# Designing a minibinder for a Rieske domain protein

The target is a Rieske domain-containing protein from Canalipalpata, possibly a single domain of a longer chain. The site considered here consists mostly of loops, with a few helix and strand residues.

Target sequence: MATEQWQHIGSEETLKTKPCNRLHAEDDKRYDLVLVYVRGQFYAMEAWCSHAGGPLFKGDIEDFNGRPHIQCPWHGYLFDAETGKNQLGIKQEMFPTKVENGQVYVQYRCALCTSPFPKS

Starting minibinder, 72 residues: NKVEKRFGLFIFYSKGIILYIKTEPIDEVTEKEAQKIYEKYDKEAEKSGGYAEMKVKGNEYLLRVIYKLKNQ

Modelled complex:
């Protein structure tokens, strides 16, 4: 039916200063994402670990087999930051990103914001 | 421009049994003040593997903080 819209996140310069930024979904935290900045690119991933729902946006970026991975702080599961895959067969869903005119967008079902407060 | 709303704080501890502390609204606060409180608790909860969750509902900021208690 209709394609999901590009959701405006914020400026590239601000967002790239942290490797992980929590993106708050407007309706329900279950739809939150983590915006990961690795190797000069942004990637958008489900915020909650597929294993037990841990907060990936609080995780560290670790190198594993020459690829950047986000490590869930609850049980240490590593997810490839660029693909969402884990070597044990669980995975995080990934969503398209783009940078246009210095601004970052994610293609997603609902509005996303780096702040939990509603826009004025 | 400096709209103030009531602020409610709820703290949860998770280790298979959820214990929480509900406090009365601390004060009426601005959004800037609410953001500082959110960031403070989110950072503190992170030490345990937890996080903070802010919800704005009507004339209230509702801050829920989850602390993850480690296994024995």

All structures and binding effects here are model predictions, and experiments might show otherwise. Each round makes replacements in the reference, the best design so far, and is compared with it. Residues belong to the binder unless marked as the target's.

## 1. Gln35 and Tyr51

What happens with Gln35 to Glu in the helix and Tyr51 to Asp in strand 4? The starting design has no reliable placement on the target, so their contacts are unknown.

Computed binding goes down, and the reference stays. The variant's placement is also uncertain, leaving no structural explanation.

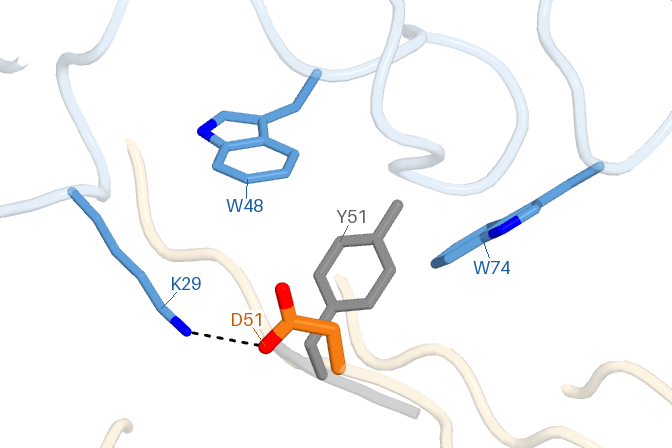
Tyr51 to Asp, with the old binder overlaid on the new pose, shows the old side chain in gray, the new in orange, and target Lys29, Trp48 and Trp74 in blue. These views use one predicted model apiece and draw its polar contacts as dashes; a bond that most other predictions lack is treated as absent in the text.

## 2. Asp42

What does Asp42 to Glu do? It lengthens an acidic helix side chain with no known partner.

The replacement is predicted to impair binding and is dropped. Neither design docks convincingly, so the cause is unclear.

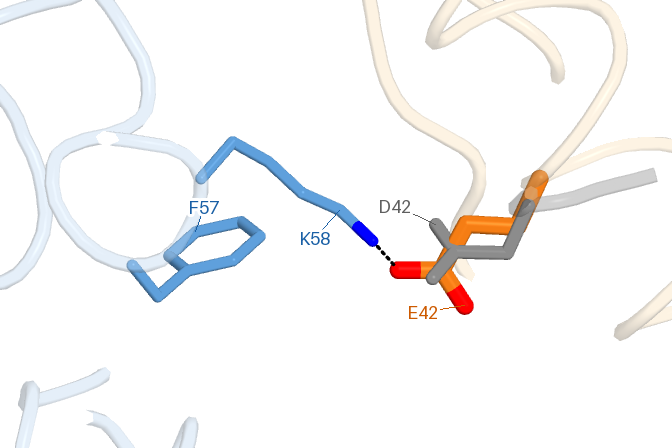
Asp42 to Glu, with target Phe57 and Lys58.

## 3. Glu31 and Leu62

How do Glu31 to Arg in the helix and Leu62 to Arg in strand 5 fare? Neither original residue has dependable contacts.

The modelled interaction gets weaker, and both are discarded. The added positive charge brings no settled pose to interpret.

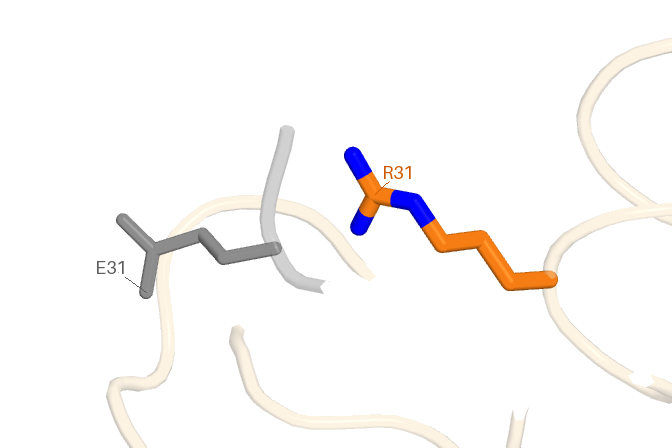
Glu31 to Arg, with the old binder overlaid on the new pose and no target residue near enough to draw.

## 4. Asp42 and Tyr51

What follows from Asp42 to Arg and Tyr51 to Arg? These helix and strand positions still have no known partners.

The pair is expected to reduce affinity, so the starting design remains the reference. The pose is again too uncertain to say why.

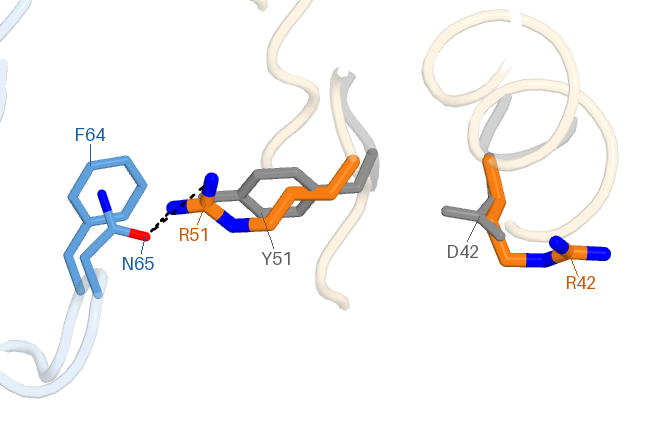
Tyr51 to Arg and Asp42 to Arg, with target Phe64 and Asn65 and the old binder overlaid on the new pose.

## 5. Gln35 and Leu62

What if Gln35 to Glu comes with Leu62 to Tyr? Contacts for the old helix and strand residues remain undefined.

Computed binding goes up, and this becomes the reference. A credible pose appears, with Glu35 against target Phe117 and Tyr62 making no lasting target contact. The glutamate's methylene groups may suit the ring, while tyrosine may support the fold. Neither earns sole credit, particularly as Glu35 also features in the rejected pair of round 1.

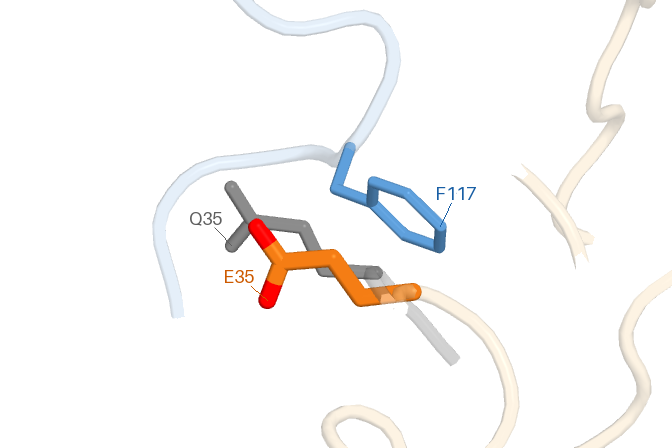
Gln35 to Glu, with target Phe117.

## 6. Asp27 and Glu31

What comes of reversing charges with Asp27 to Arg and Glu31 to Arg? Loop residue Asp27 has no consistent target partner, while helix residue Glu31 rests on target Phe117.

The modelled interaction gets much stronger, and both are carried forward. Arg31 hydrogen-bonds to the backbone of target Pro118, while Arg27 finds no regular partner. Arginine can donate to a backbone carbonyl, as glutamate cannot, which plausibly helps, though the replacements are not separated.

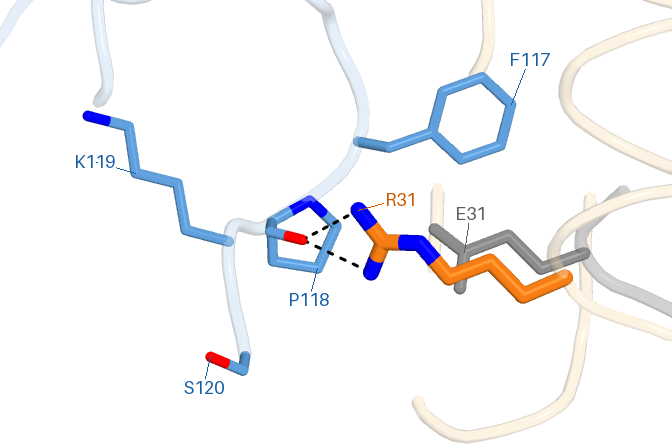
Glu31 to Arg, with target Phe117, Pro118, Lys119 and Ser120.

## 7. Tyr38 and Tyr51

How does the design respond to Tyr38 to Val and Tyr51 to Trp? Helix residue Tyr38 lies against target Pro116 and Phe117, and Tyr51 nestles among target Trp48, Pro55, Phe57 and Lys58.

The pair is predicted to impair binding severely and is rejected. The binder loses its defined placement. Valine may be too short, tryptophan too bulky, or both.

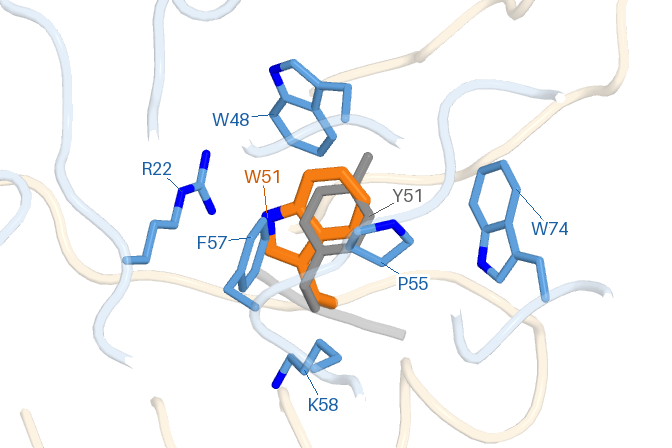
Tyr51 to Trp, with target Arg22, Trp48, Pro55, Phe57, Lys58 and Trp74.

## 8. Lys15

What is the effect of Lys15 to His? This loop lysine touches target Ala52, hydrogen-bonds to the backbone of target His51, and bonds through its own backbone to target His75.

Computed binding is essentially unchanged, and Lys15 stays. Histidine loses the bond to target His51 but keeps the other contacts, suggesting that bond contributes little.

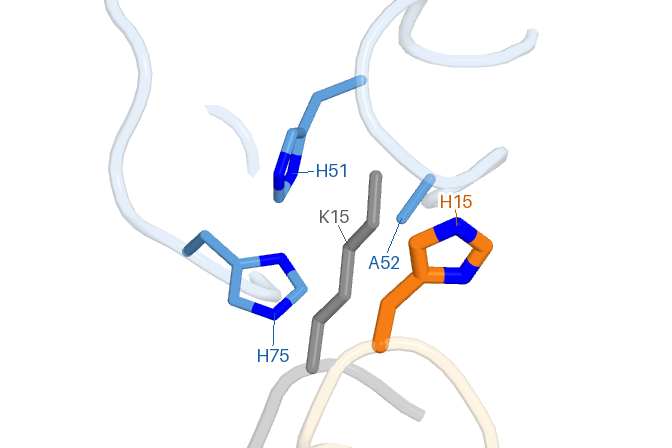
Lys15 to His, with target His51, Ala52 and His75.

## 9. Glu46 and Glu53

What do Glu46 to Ser and Glu53 to Leu bring? Helix residue Glu46 lies against target Lys58 in a salt bridge, while Glu53 in strand 4 bridges to target Arg22 and Lys29.

They are expected to reduce affinity greatly and are not kept. Ser46 touches and hydrogen-bonds to target Lys58, and Leu53 touches target Lys29, but their salt bridges are gone, probably at a cost. Elsewhere, Lys15 loses its hydrogen bonds and Ile17 leaves target Trp74.

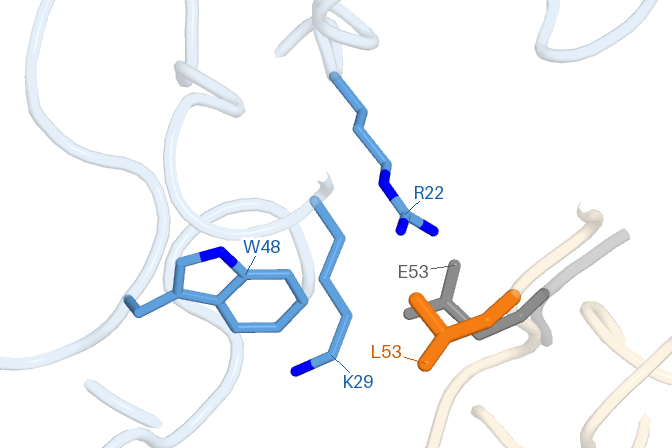
Glu53 to Leu, with target Arg22, Lys29 and Trp48.

## 10. Glu53

What about Glu53 to Ile alone? The glutamate pairs with the positive charges of target Arg22 and Lys29.

Computed binding goes down sharply, so Glu53 stays. Like leucine, isoleucine merely leans on target Lys29. This single replacement suggests that nonpolar contact cannot stand in for charge pairing here.

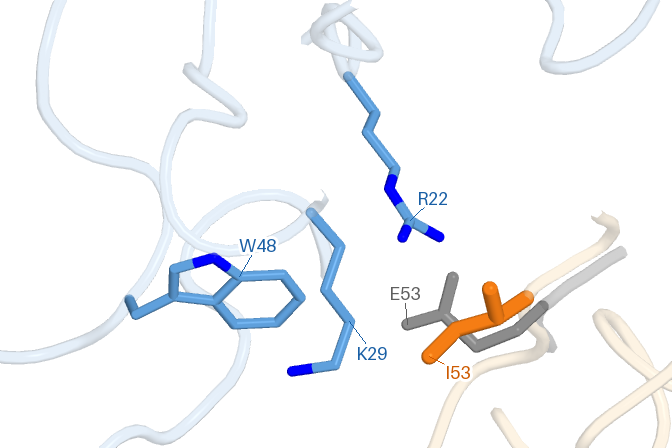
Glu53 to Ile, with target Arg22, Lys29 and Trp48.

## 11. Ile17

How does Ile17 to Val play out? This strand 3 residue sits against target Trp74 and His75.

The modelled interaction holds about level, and the reference keeps Ile17. Valine, also branched and nonpolar, reaches both partners, which likely explains the tolerance. Lys68 loses its hydrogen bond to the backbone of target Pro73 without evident penalty.

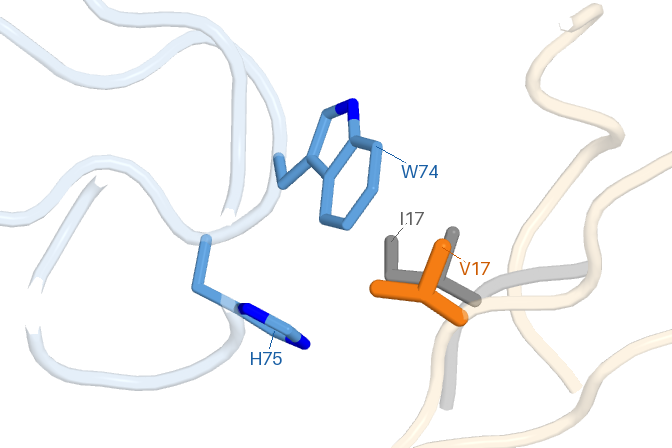
Ile17 to Val, with target Trp74 and His75.

## 12. Tyr38

What results from Tyr38 to Lys? The tyrosine extends from the helix to cover target Pro116 and Phe117.

A large drop in computed binding rules it out. No trustworthy pose remains. A flexible, charged chain probably cannot supply the broad face that tyrosine offers these rings.

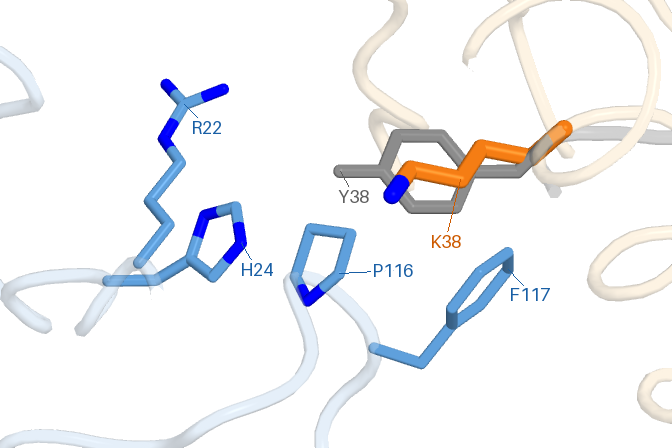
Tyr38 to Lys, overlaid on the earlier design's pose, with target Arg22, His24, Pro116 and Phe117.

## 13. Glu35

Where does Glu35 to Tyr lead? This helix glutamate rests against target Phe117.

The replacement is predicted to impair binding, and Glu35 stays. Tyr35 reaches target Pro116 and Phe117, but Tyr38 and Val56 lose target Phe117, and Met54 loses target Pro116. The new ring seems to displace its neighbours from an already occupied surface.

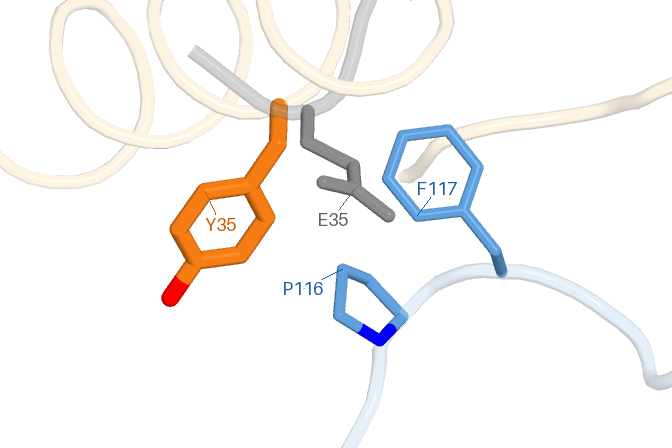
Glu35 to Tyr, with target Pro116 and Phe117.

## 14. Ala34 and Asp42

What happens when the helix takes Ala34 to Gly and Asp42 to Glu? Ala34 touches target Phe117, and Asp42 forms a salt bridge with target Lys58.

The modelled interaction gets far weaker, and neither is retained. The pose becomes uncertain. Glycine removes a contacting methyl group and may loosen the helix, while the longer acid may fit poorly. Round 2 also disfavors Glu42, but the blame here cannot be apportioned.

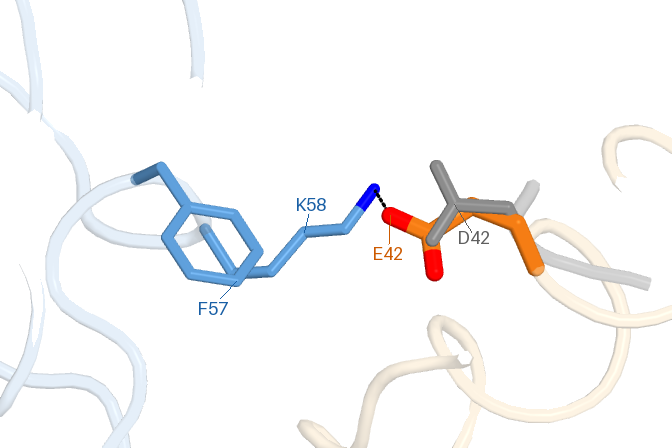
Asp42 to Glu, with target Phe57 and Lys58.

## 15. Tyr38 and Lys68

How do Tyr38 to Leu and Lys68 to Leu compare with the reference? Tyr38 covers target Pro116 and Phe117. Lys68, in strand 5, touches target Trp74 and hydrogen-bonds to the backbone of target Pro73.

Together they are expected to reduce affinity steeply and are set aside. Both leucines keep the packing partners, but the bond to target Pro73 disappears. Ala52 also loses its backbone bond to target Arg22, and Met54 leaves target Pro116. New contacts, from Asn71 to target Trp74 and Glu53 to target Lys29, do not compensate. Rounds 11 and 12 make the missing tyrosine ring the likelier cause, without proving it.

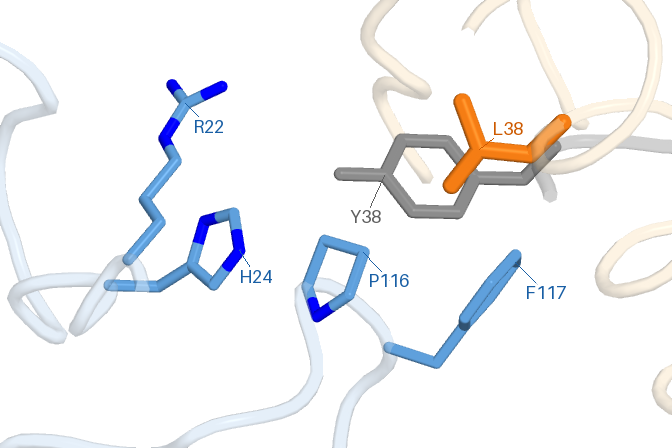
Tyr38 to Leu, with target Arg22, His24, Pro116 and Phe117.

## 16. Ser14

What does Ser14 to Val do in strand 2? The serine has no persistent contact with the target.

It is predicted to improve binding and joins the reference. Val14 meets target Ala52, probably adding a small hydrophobic contact, and valine's preference for strands may help too.

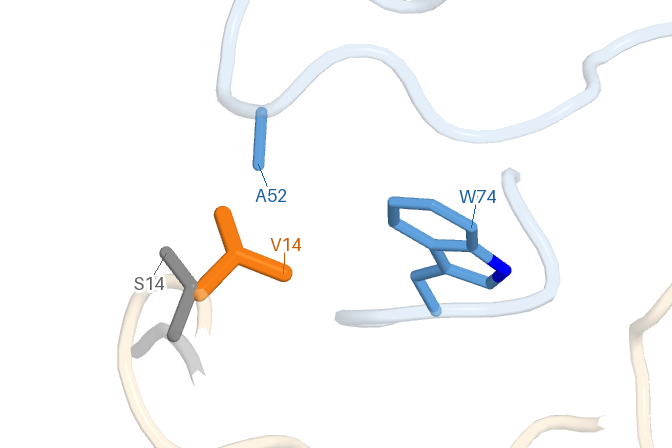
Ser14 to Val, with target Ala52 and Trp74.

## 17. Glu46 and Ala52

What follows from Glu46 to Leu and Ala52 to Asn? Glu46 pairs with target Lys58, while the binder's Ala52, in strand 4, hydrogen-bonds through its backbone to target Arg22.

Computed binding goes down heavily, and the reference stands. Asn52 keeps the backbone bond, and Leu46 touches target Lys58 without a salt bridge. Val56 leaves target Phe117, although Asp42 gains a backbone bond to target Lys58 and Arg64 is no longer near the like-charged target Lys29. Losing the acid is a plausible cause, consistent with round 9, but position 46 is never changed alone.

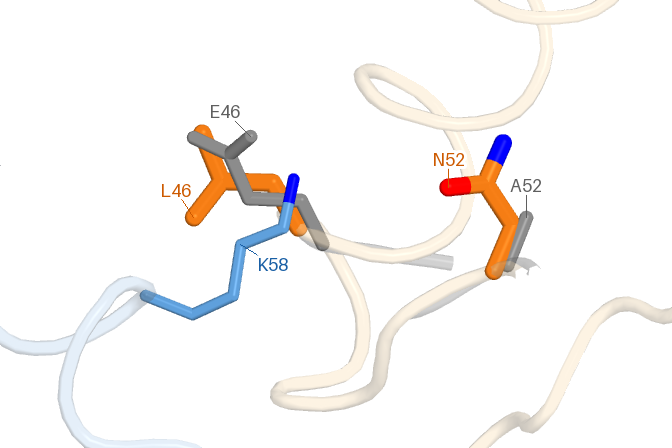
Glu46 to Leu and Ala52 to Asn, with target Lys58.

## 18. Gly50

How does Gly50 to Glu fare? This loop glycine, just before Tyr51, only grazes target Lys58.

The modelled interaction gets much weaker, so Gly50 stays. The variant cannot be placed reliably. Despite the positive charge nearby, the loop may need glycine's small size or unusual backbone angles.

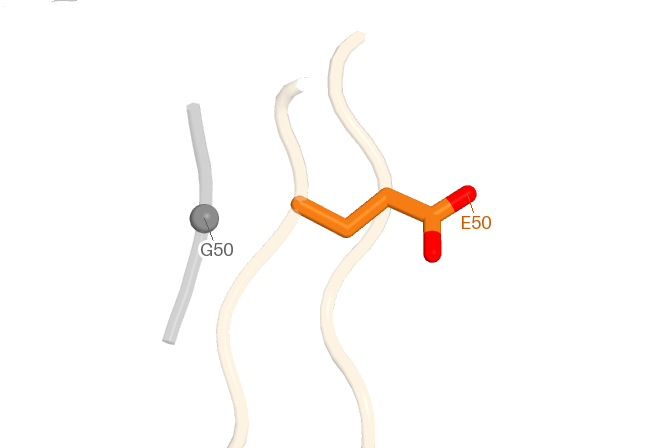
Gly50 to Glu, overlaid on the earlier design's pose, with no target residue near enough to draw.

## The resulting design

The best design is the reference from round 16, carrying Ser14 to Val, Asp27 to Arg, Glu31 to Arg, Gln35 to Glu and Leu62 to Tyr. Its computed binding is far stronger than the starting design's, and its interface is predicted with confidence.

Final sequence: NKVEKRFGLFIFYVKGIILYIKTEPIREVTRKEAEKIYEKYDKEAEKSGGYAEMKVKGNEYYLRVIYKLKNQ

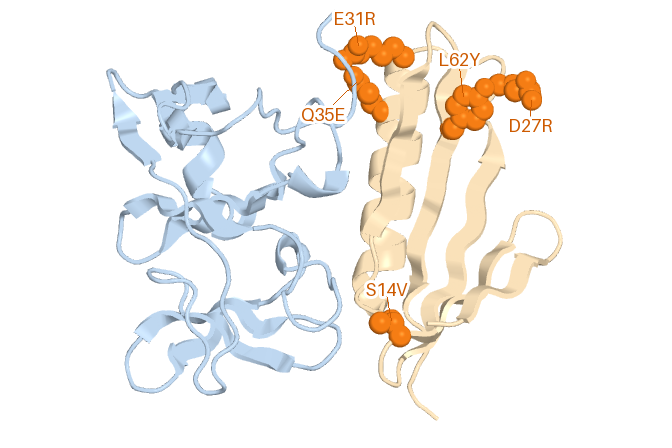
The whole final complex, with the target in pale blue, the binder in pale orange, and side chains that differ from the start as orange spheres.

## What does this target want from a binder?

The predictions favor close packing around target Pro116 and Phe117, with tyrosine at binder position 38 supported by Ala34, Glu35, Met54, Val56 and Tyr61. Arg31 offers a hydrogen bond to the neighbouring target backbone, though its predicted benefit is seen only alongside Arg27.

They also favor acids opposite the target's basic residues: Glu53 for target Arg22 and Lys29 and, on less direct evidence, Asp42 and Glu46 for target Lys58. Tyr51 occupies the surface around target Trp48 and Phe57. Branched nonpolar residues suit the patch around target Ala52 and Trp74, with valine at binder position 14 and isoleucine or valine at 17, while position 15 accepts lysine or histidine.

The models argue against replacing the ring of Tyr38, crowding it with tyrosine at 35, trading the salt-bridging acids for nonpolar residues, or putting glutamate in place of Gly50.